Student: The target is a transposase IS4-like domain-containing protein from Actinomycetes.

Target sequence: MPWRALPPCFGISKSTAPGRLHEAVLHRLDDAGLIDVSRVVLDSAHVRAKKGGELTGPSPVDRGKPGSKMHILSDANGLPLVVGVSAGNTHDSEGLKPMVEGHQTRHDPHRGRYFKPERLHADKAYDRPDLHKWLRGKRIGVRIARKGIESSERLGRRRWVIERTMSWLSGYRRLSPRYERDHRNYLAFLGLAAAICCYKRYVRLTT

Starting nanobody: EVQLVESGGGLVQAGGSLRLSCVASGINANLKSMAWYRQPPGNERDWVATILGTFIDYADSVKGRFTVSRDNAKNTLYLQMNSLEPEDTATYYCWDLLRDIWGQGTLVTVSS

Structure prediction before any mutation:
């Protein structure tokens, strides 16, 4: 199936009906000039899955308990552009391609390049030579941390904003812990949370 | 304290219509960020529709048949359900997204 962009073990909120709402809010933000994709930031966080289910697995950070990972790709200001979920035992770096492709293939088919990132920032969990090559092939600058010193520098700069977004999403009671066994139902909540985050930004900046 | 109370559920024949209401009580309750969910028997809750400010969207299975509206003077969110099918049988809930408050639900049964 050449038209499929996502591996079976990975879900993107944009493939659900609430993902359309998130995208509609993003288009309004873009029309107002409020999205900055000169730099995008990718990160992930563990989510305990109280009832297990699809896209869950034994989490190495939670004593093997069933869990998922929440993945966020943000703009330069921490605005969630794409959100996704994977099993808890899926390595963080497996999210890079689906998240970038989810961003590029779904945004405005007439103007898809307007969301094209100039650079992608991520921590050392995403430091794989094949991913560096892949990003360069898409003409996306690579700003993936390689050493602990770079991690400290990230905290004082743009990565701080994705930490705020990730913290808000991880602290939202509907998303953490995960109670939904059907991954599509969890993705619906995640997509709505992203839409709310974008809507709050839109209201704050336009009123 | 804001509370949500759904009403308008009942038994209806396939092809029929129902209008569900969700009344928000409490001082300064607002309906800017609301959703409808439904729980079919033996299943998890499924998303039906969301209204977020002026943004509205629907699940593909109900798009064109269901319409969300609100009356801010009455603090009431509505779900107009037309061309009902047996697959629409479920308990319907309204949800305040920002406050994370759910109503108790109202049962809709669609008979063939």

Tutor: All structures and binding effects here are computed predictions, not experimental measurements.

Student: Numbering sequentially along each chain, the first step changes binder Leu52 to Phe in CDR2. The leucine rests against target Ala195 and Tyr199. Would this disrupt binding?

Tutor: Yes, predicted binding falls sharply, and the variant has no reliable placement on the target. The ring may be too bulky for this spot.

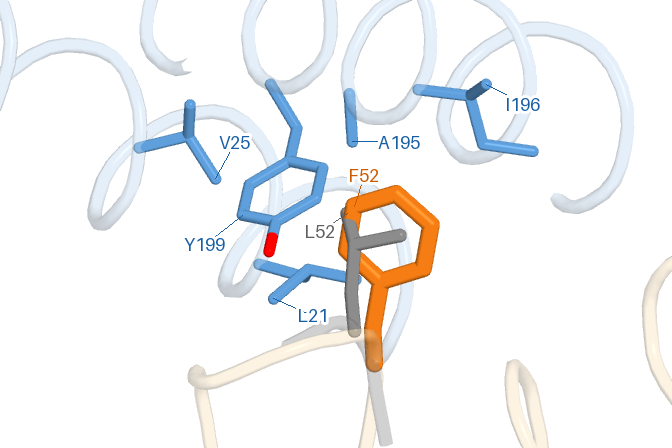
Leu52 to Phe near target Ala195 and Tyr199, with the old side chain gray, the new one orange and target residues blue. The close-ups each come from a single predicted structure, whose polar contacts are dashed; the text follows the consensus of the predictions, so the two can differ.

Student: Next come Trp95 to Ser and Asp100 to Gln together, in CDR3. Trp95 contacts target Arg174 and Phe189, while Asp100 forms a salt bridge with target Arg173. Is the binder likely to be stickier?

Tutor: No, likely far less sticky, and its position becomes uncertain. Losing either the large ring or the charge could hurt, but this step cannot separate them.

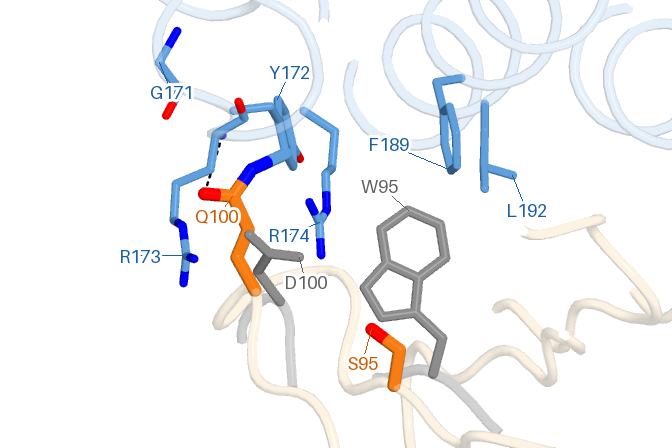
Trp95 to Ser and Asp100 to Gln, with target Arg173, Arg174 and Phe189.

Student: In CDR3, Leu97 lies against target Leu192 and Ile196, and its backbone hydrogen-bonds to target Tyr172. Is Leu97 to Asn an upgrade?

Tutor: No, a large predicted downgrade, with no dependable binding geometry. A polar amide probably suits those greasy neighbors poorly.

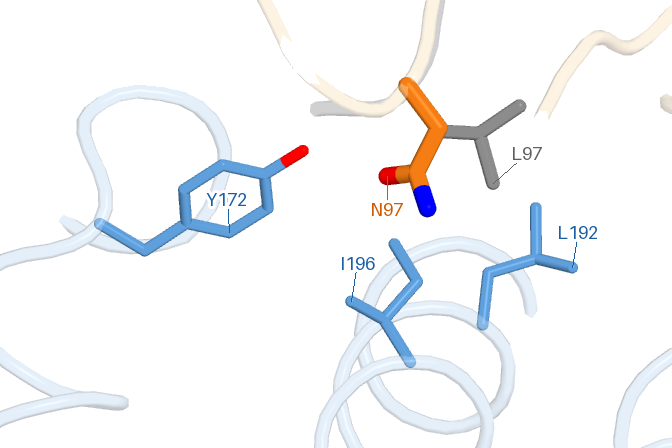
Leu97 to Asn, overlaid on the working design's pose, with target Tyr172, Leu192 and Ile196.

Student: Binder Asp100 pairs with target Arg173. Is Asp100 to Glu worth pursuing?

Tutor: No, it is predicted to bind worse, and its placement is unclear. The charge is preserved, so the extra length may be the problem.

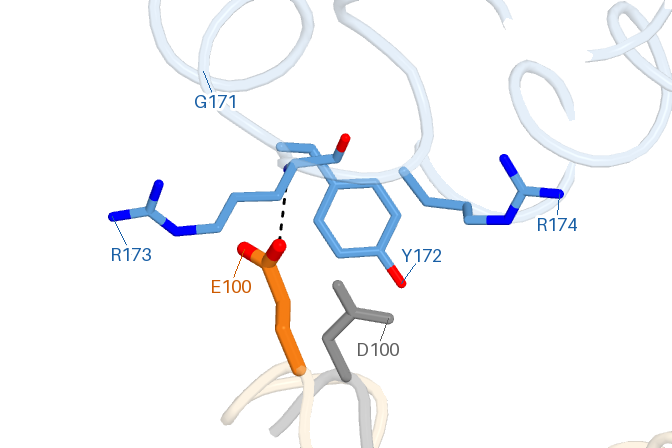
Asp100 to Glu beside target Arg173 and Arg174.

Student: If Leu52 to Tyr were the only difference, at the binder position facing target Ala195 and Tyr199, would binding remain the same?

Tutor: No, it is expected to decrease greatly. As with phenylalanine, no trustworthy arrangement emerges, again suggesting too little room for a ring.

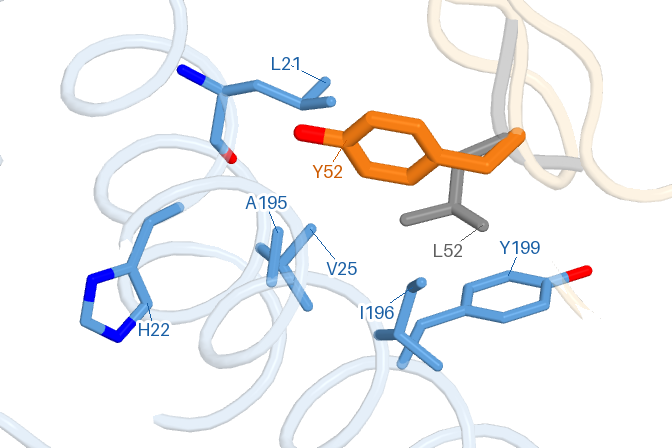
Leu52 to Tyr, overlaid on the working design's pose, with target Leu21, Ala195 and Tyr199.

Student: In CDR2, Asp57 makes a salt bridge with target Arg20 and touches target Leu21. Would Asp57 to Glu disrupt binding?

Tutor: No, it greatly enhances predicted binding and joins the working design. Glutamate keeps both interactions and also nestles against Arg20. Its extra methylene probably lets it lie along the arginine while still pairing charges.

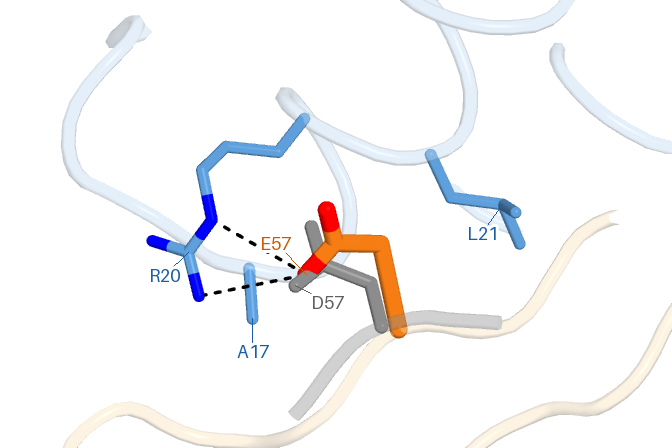
Asp57 to Glu with target Ala17, Arg20 and Leu21.

Student: Binder Leu52 now touches target Ala195, Ile196 and Tyr199. Is Leu52 to Ile likely to make it stickier?

Tutor: No, likely much less sticky. Isoleucine keeps those neighbors and adds target Leu21. However, framework Tyr37 loses target Leu192, and framework Glu44 loses target Glu180 and its hydrogen bond to the target Arg181 backbone. Branching nearer the backbone may shift how the whole binder sits.

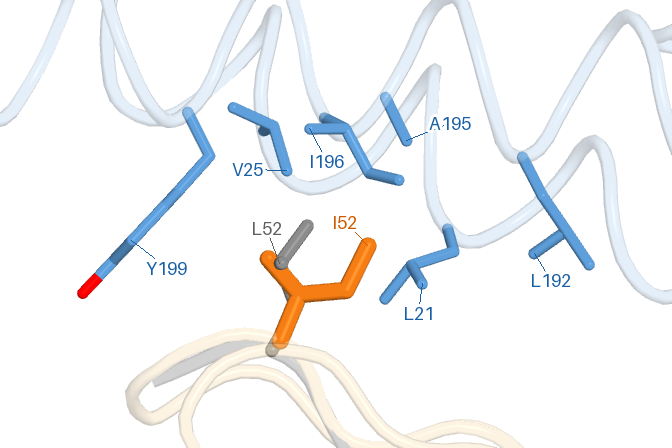
Leu52 to Ile among target Leu21, Ala195, Ile196 and Tyr199.

Student: In the working design, Asp100 leans on target Arg174. Is Asp100 to Gly an upgrade?

Tutor: No, a predicted downgrade. Glycine makes no consistent target contact, and removing an acid beside arginines presumably gives up some attraction.

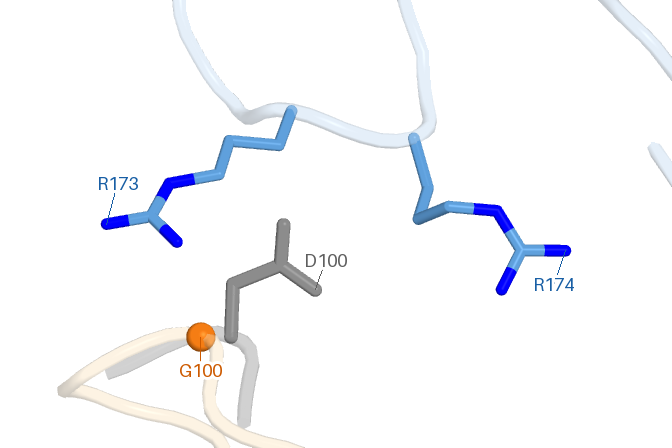
Asp100 to Gly near target Arg173 and Arg174.

Student: In CDR2, Thr50 sits against target Leu21 and Leu192. Is Thr50 to Asn worth pursuing?

Tutor: No, it is predicted to bind far worse, without a credible docking position. Threonine offers those leucines a methyl group, which a polar amide probably cannot replace.

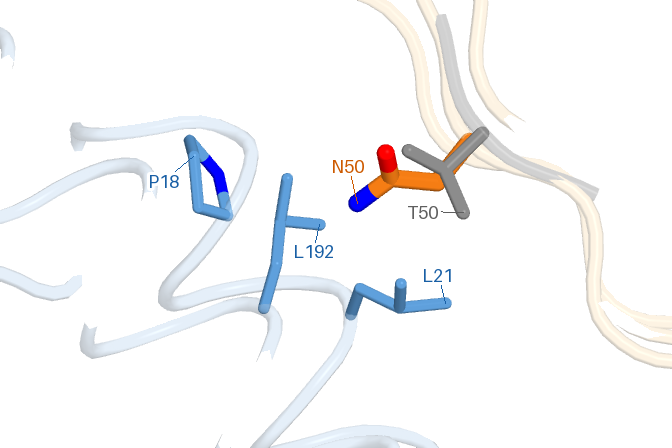
Thr50 to Asn, overlaid on the working design's pose, with target Pro18, Leu21 and Leu192.

Student: In CDR3, Leu98 contacts target Lys200. With Leu98 to Thr alone, would binding remain the same?

Tutor: No, it is predicted to increase, so the working design takes this mutation. Threonine only grazes target Ile196, but binder Asp100 gains contact with target Tyr172 and a backbone hydrogen bond to target Arg173. The smaller residue may let the loop settle better. That apparently outweighs binder Trp95 losing target Arg174, and binder Arg45 approaching that same positive residue.

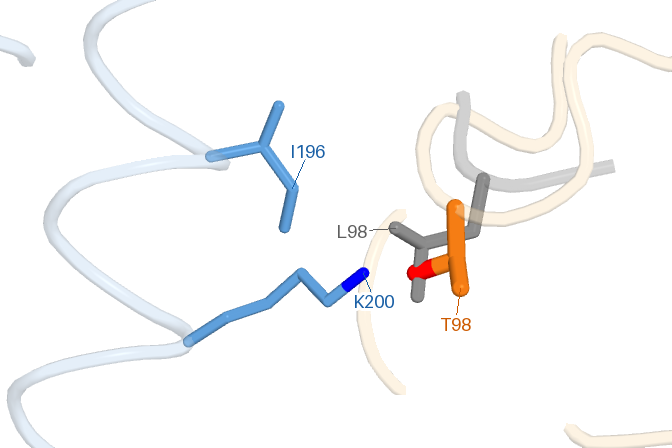
Leu98 to Thr with target Ile196 and Lys200.

Student: Binder Asp100 now touches target Tyr172 and holds target Arg173 through hydrogen bonds and a salt bridge. Would Asp100 to Ser disrupt binding?

Tutor: Yes, severely, in the prediction. Serine just brushes Arg173, and framework Trp102 loses target Arg174. A short, neutral hydroxyl seems unable to anchor the loop as the carboxylate does.

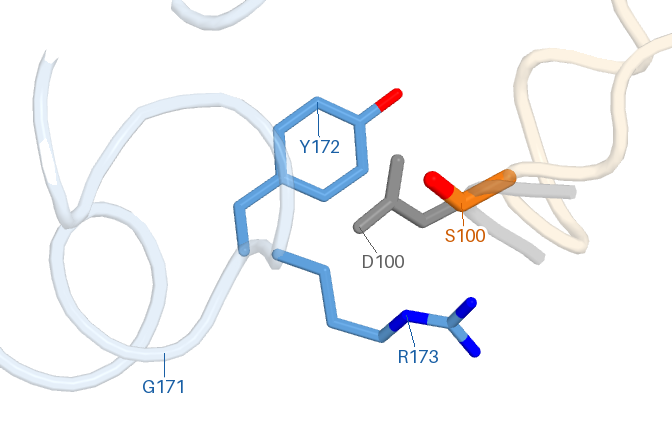
Asp100 to Ser beside target Tyr172 and Arg173.

Student: Binder Leu97 still meets target Leu192 and Ile196, with its backbone bonded to target Tyr172. Is Leu97 to Ile likely to be stickier?

Tutor: No, likely far less sticky. Isoleucine keeps Tyr172 and Ile196 but loses Leu192, as does binder Trp47. Binder Glu44 and Asp100 also lose hydrogen bonds, to target Asp182 and Arg173 respectively, although binder Trp95 regains target Arg174. With asparagine also faring badly, this site appears to need both leucine's greasiness and its shape.

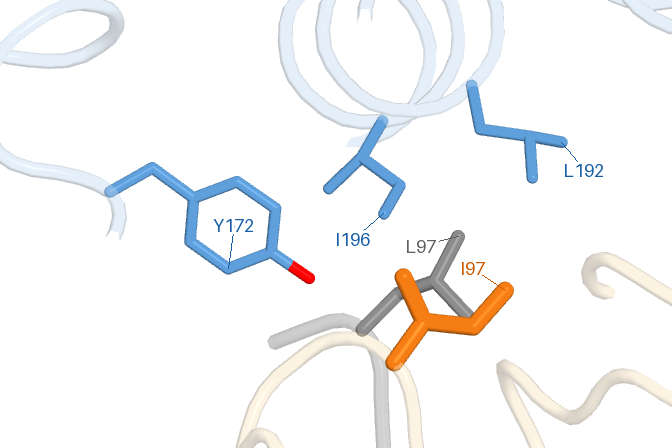
Leu97 to Ile with target Tyr172, Leu192 and Ile196.

Student: In CDR2, Thr54 has no lasting target contact, while Phe55 spreads over target Leu21, Ala24, Val25, Arg28 and Tyr199. Is Thr54 to Asp with Phe55 to Leu an upgrade?

Tutor: Yes, a predicted upgrade, and both enter the working design. Asp54 forms a salt bridge with Arg28, Leu55 touches only Arg28, and binder Leu52 loses target Ile196. The new charge pair may outweigh the lost packing, but neither mutation appears alone, so neither can take the credit.

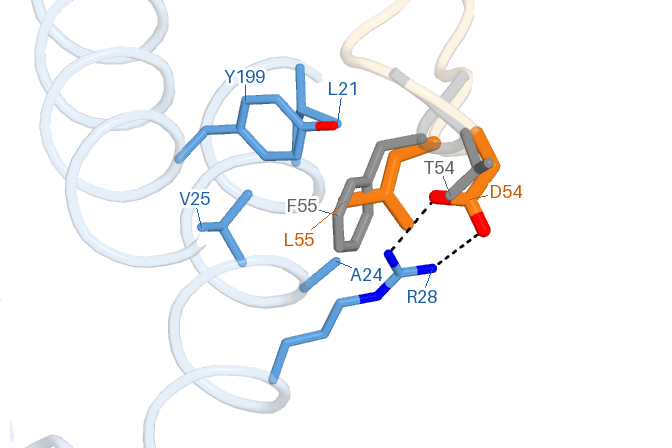
Thr54 to Asp and Phe55 to Leu, with target Ala24, Val25, Arg28 and Tyr199.

Student: In CDR1, Ser33 lightly brushes target Ile196 and Tyr199. Is Ser33 to Gly worth pursuing?

Tutor: Not for binding, which is predicted to be about unchanged, so serine stays. Glycine makes no stable contact, while binder Thr98 picks up target Lys200. The serine probably contributes little.

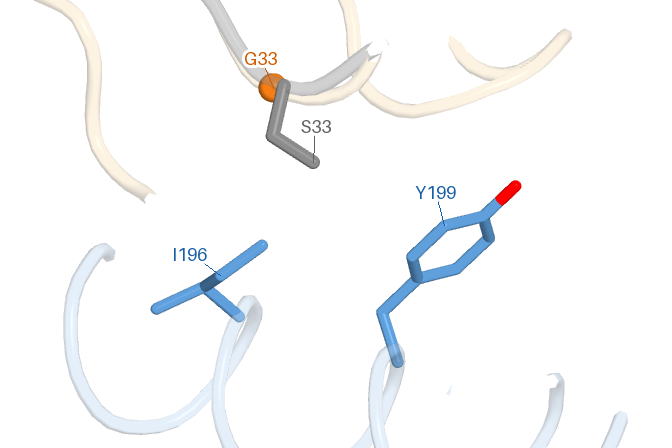
Ser33 to Gly near target Ile196 and Tyr199.

Student: Binder Asp100 contacts target Tyr172 and hydrogen-bonds with target Arg173. With Asp100 to Asn as the only difference, would binding remain the same?

Tutor: No, it is expected to drop steeply. Asparagine scarcely reaches Arg173, and binder Trp102 loses target Arg174, though binder Leu55 gains target Val25. Asparagine is about aspartate's size but neutral, while glutamate is charged but longer, so both charge and length seem to matter.

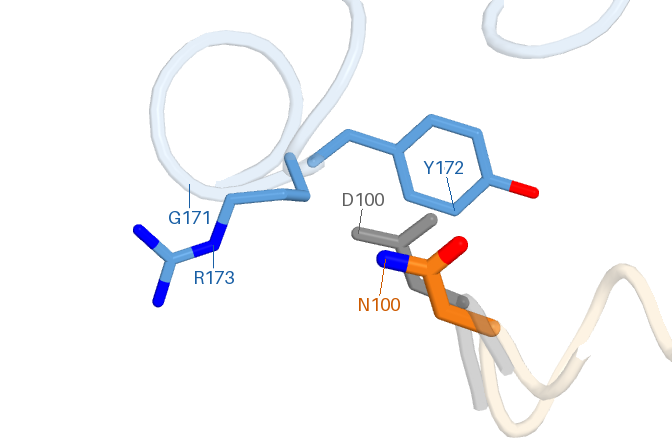
Asp100 to Asn beside target Tyr172 and Arg173.

Student: With its loop now altered, binder Leu52 touches target Leu21, Ala195 and Tyr199. Would Leu52 to Tyr disrupt binding in this setting?

Tutor: Yes, predicted binding is badly disrupted, and the variant cannot be placed reliably. Even a smaller neighbor at binder position 55 apparently leaves no room for the ring.

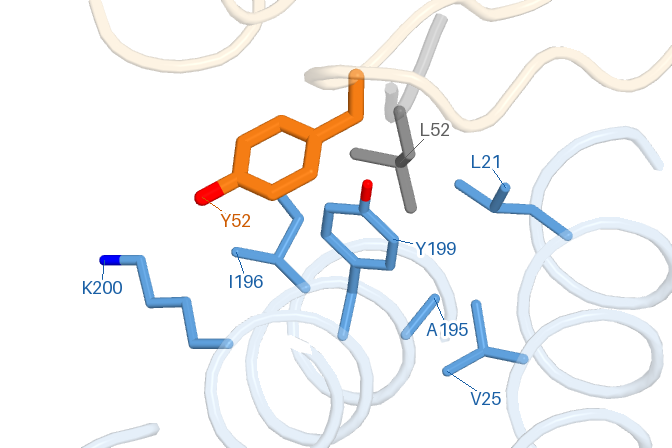
Leu52 to Tyr with target Leu21, Val25, Ala195 and Tyr199.

Student: Which design comes out best?

Tutor: The one carrying Thr54 to Asp, Phe55 to Leu, Asp57 to Glu and Leu98 to Thr. It is predicted to bind far better than the start, and its modelled interface is confident.

Final sequence: EVQLVESGGGLVQAGGSLRLSCVASGINANLKSMAWYRQPPGNERDWVATILGDLIEYADSVKGRFTVSRDNAKNTLYLQMNSLEPEDTATYYCWDLTRDIWGQGTLVTVSS

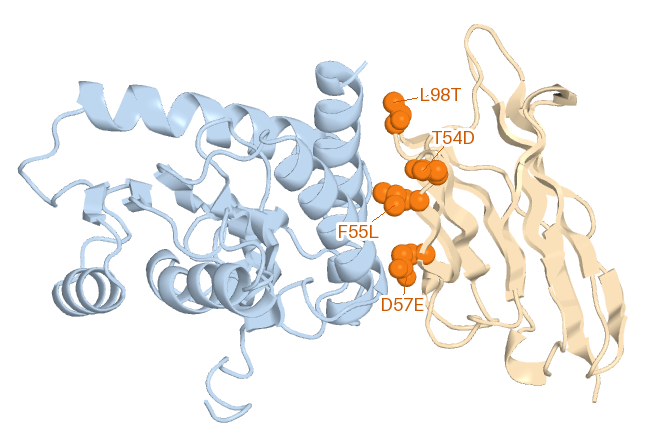
The final complex, with the target pale blue, the binder pale orange and side chains that differ from the start as orange spheres.

Student: What does this target want from a binder?

Tutor: The predictions favor closely fitted side chains on the hydrophobic face around target Leu21, Phe189, Leu192, Ala195, Ile196 and Tyr199. Binder Leu52, Leu97 and Thr50 fill that role. Binder Tyr37, Trp47, Trp95 and Trp102 add aromatic contacts, though none is varied alone.

Around that face, they favor acids of the right length near the target's arginines: binder Glu57 at Arg20, Asp100 at Arg173 and, as a joint change with Leu55, Asp54 at Arg28. At binder position 98, threonine is preferred to leucine.

They argue against rings at binder position 52, isoleucine at 52 or 97, asparagine at 50 or 97, and lengthening or neutralizing Asp100.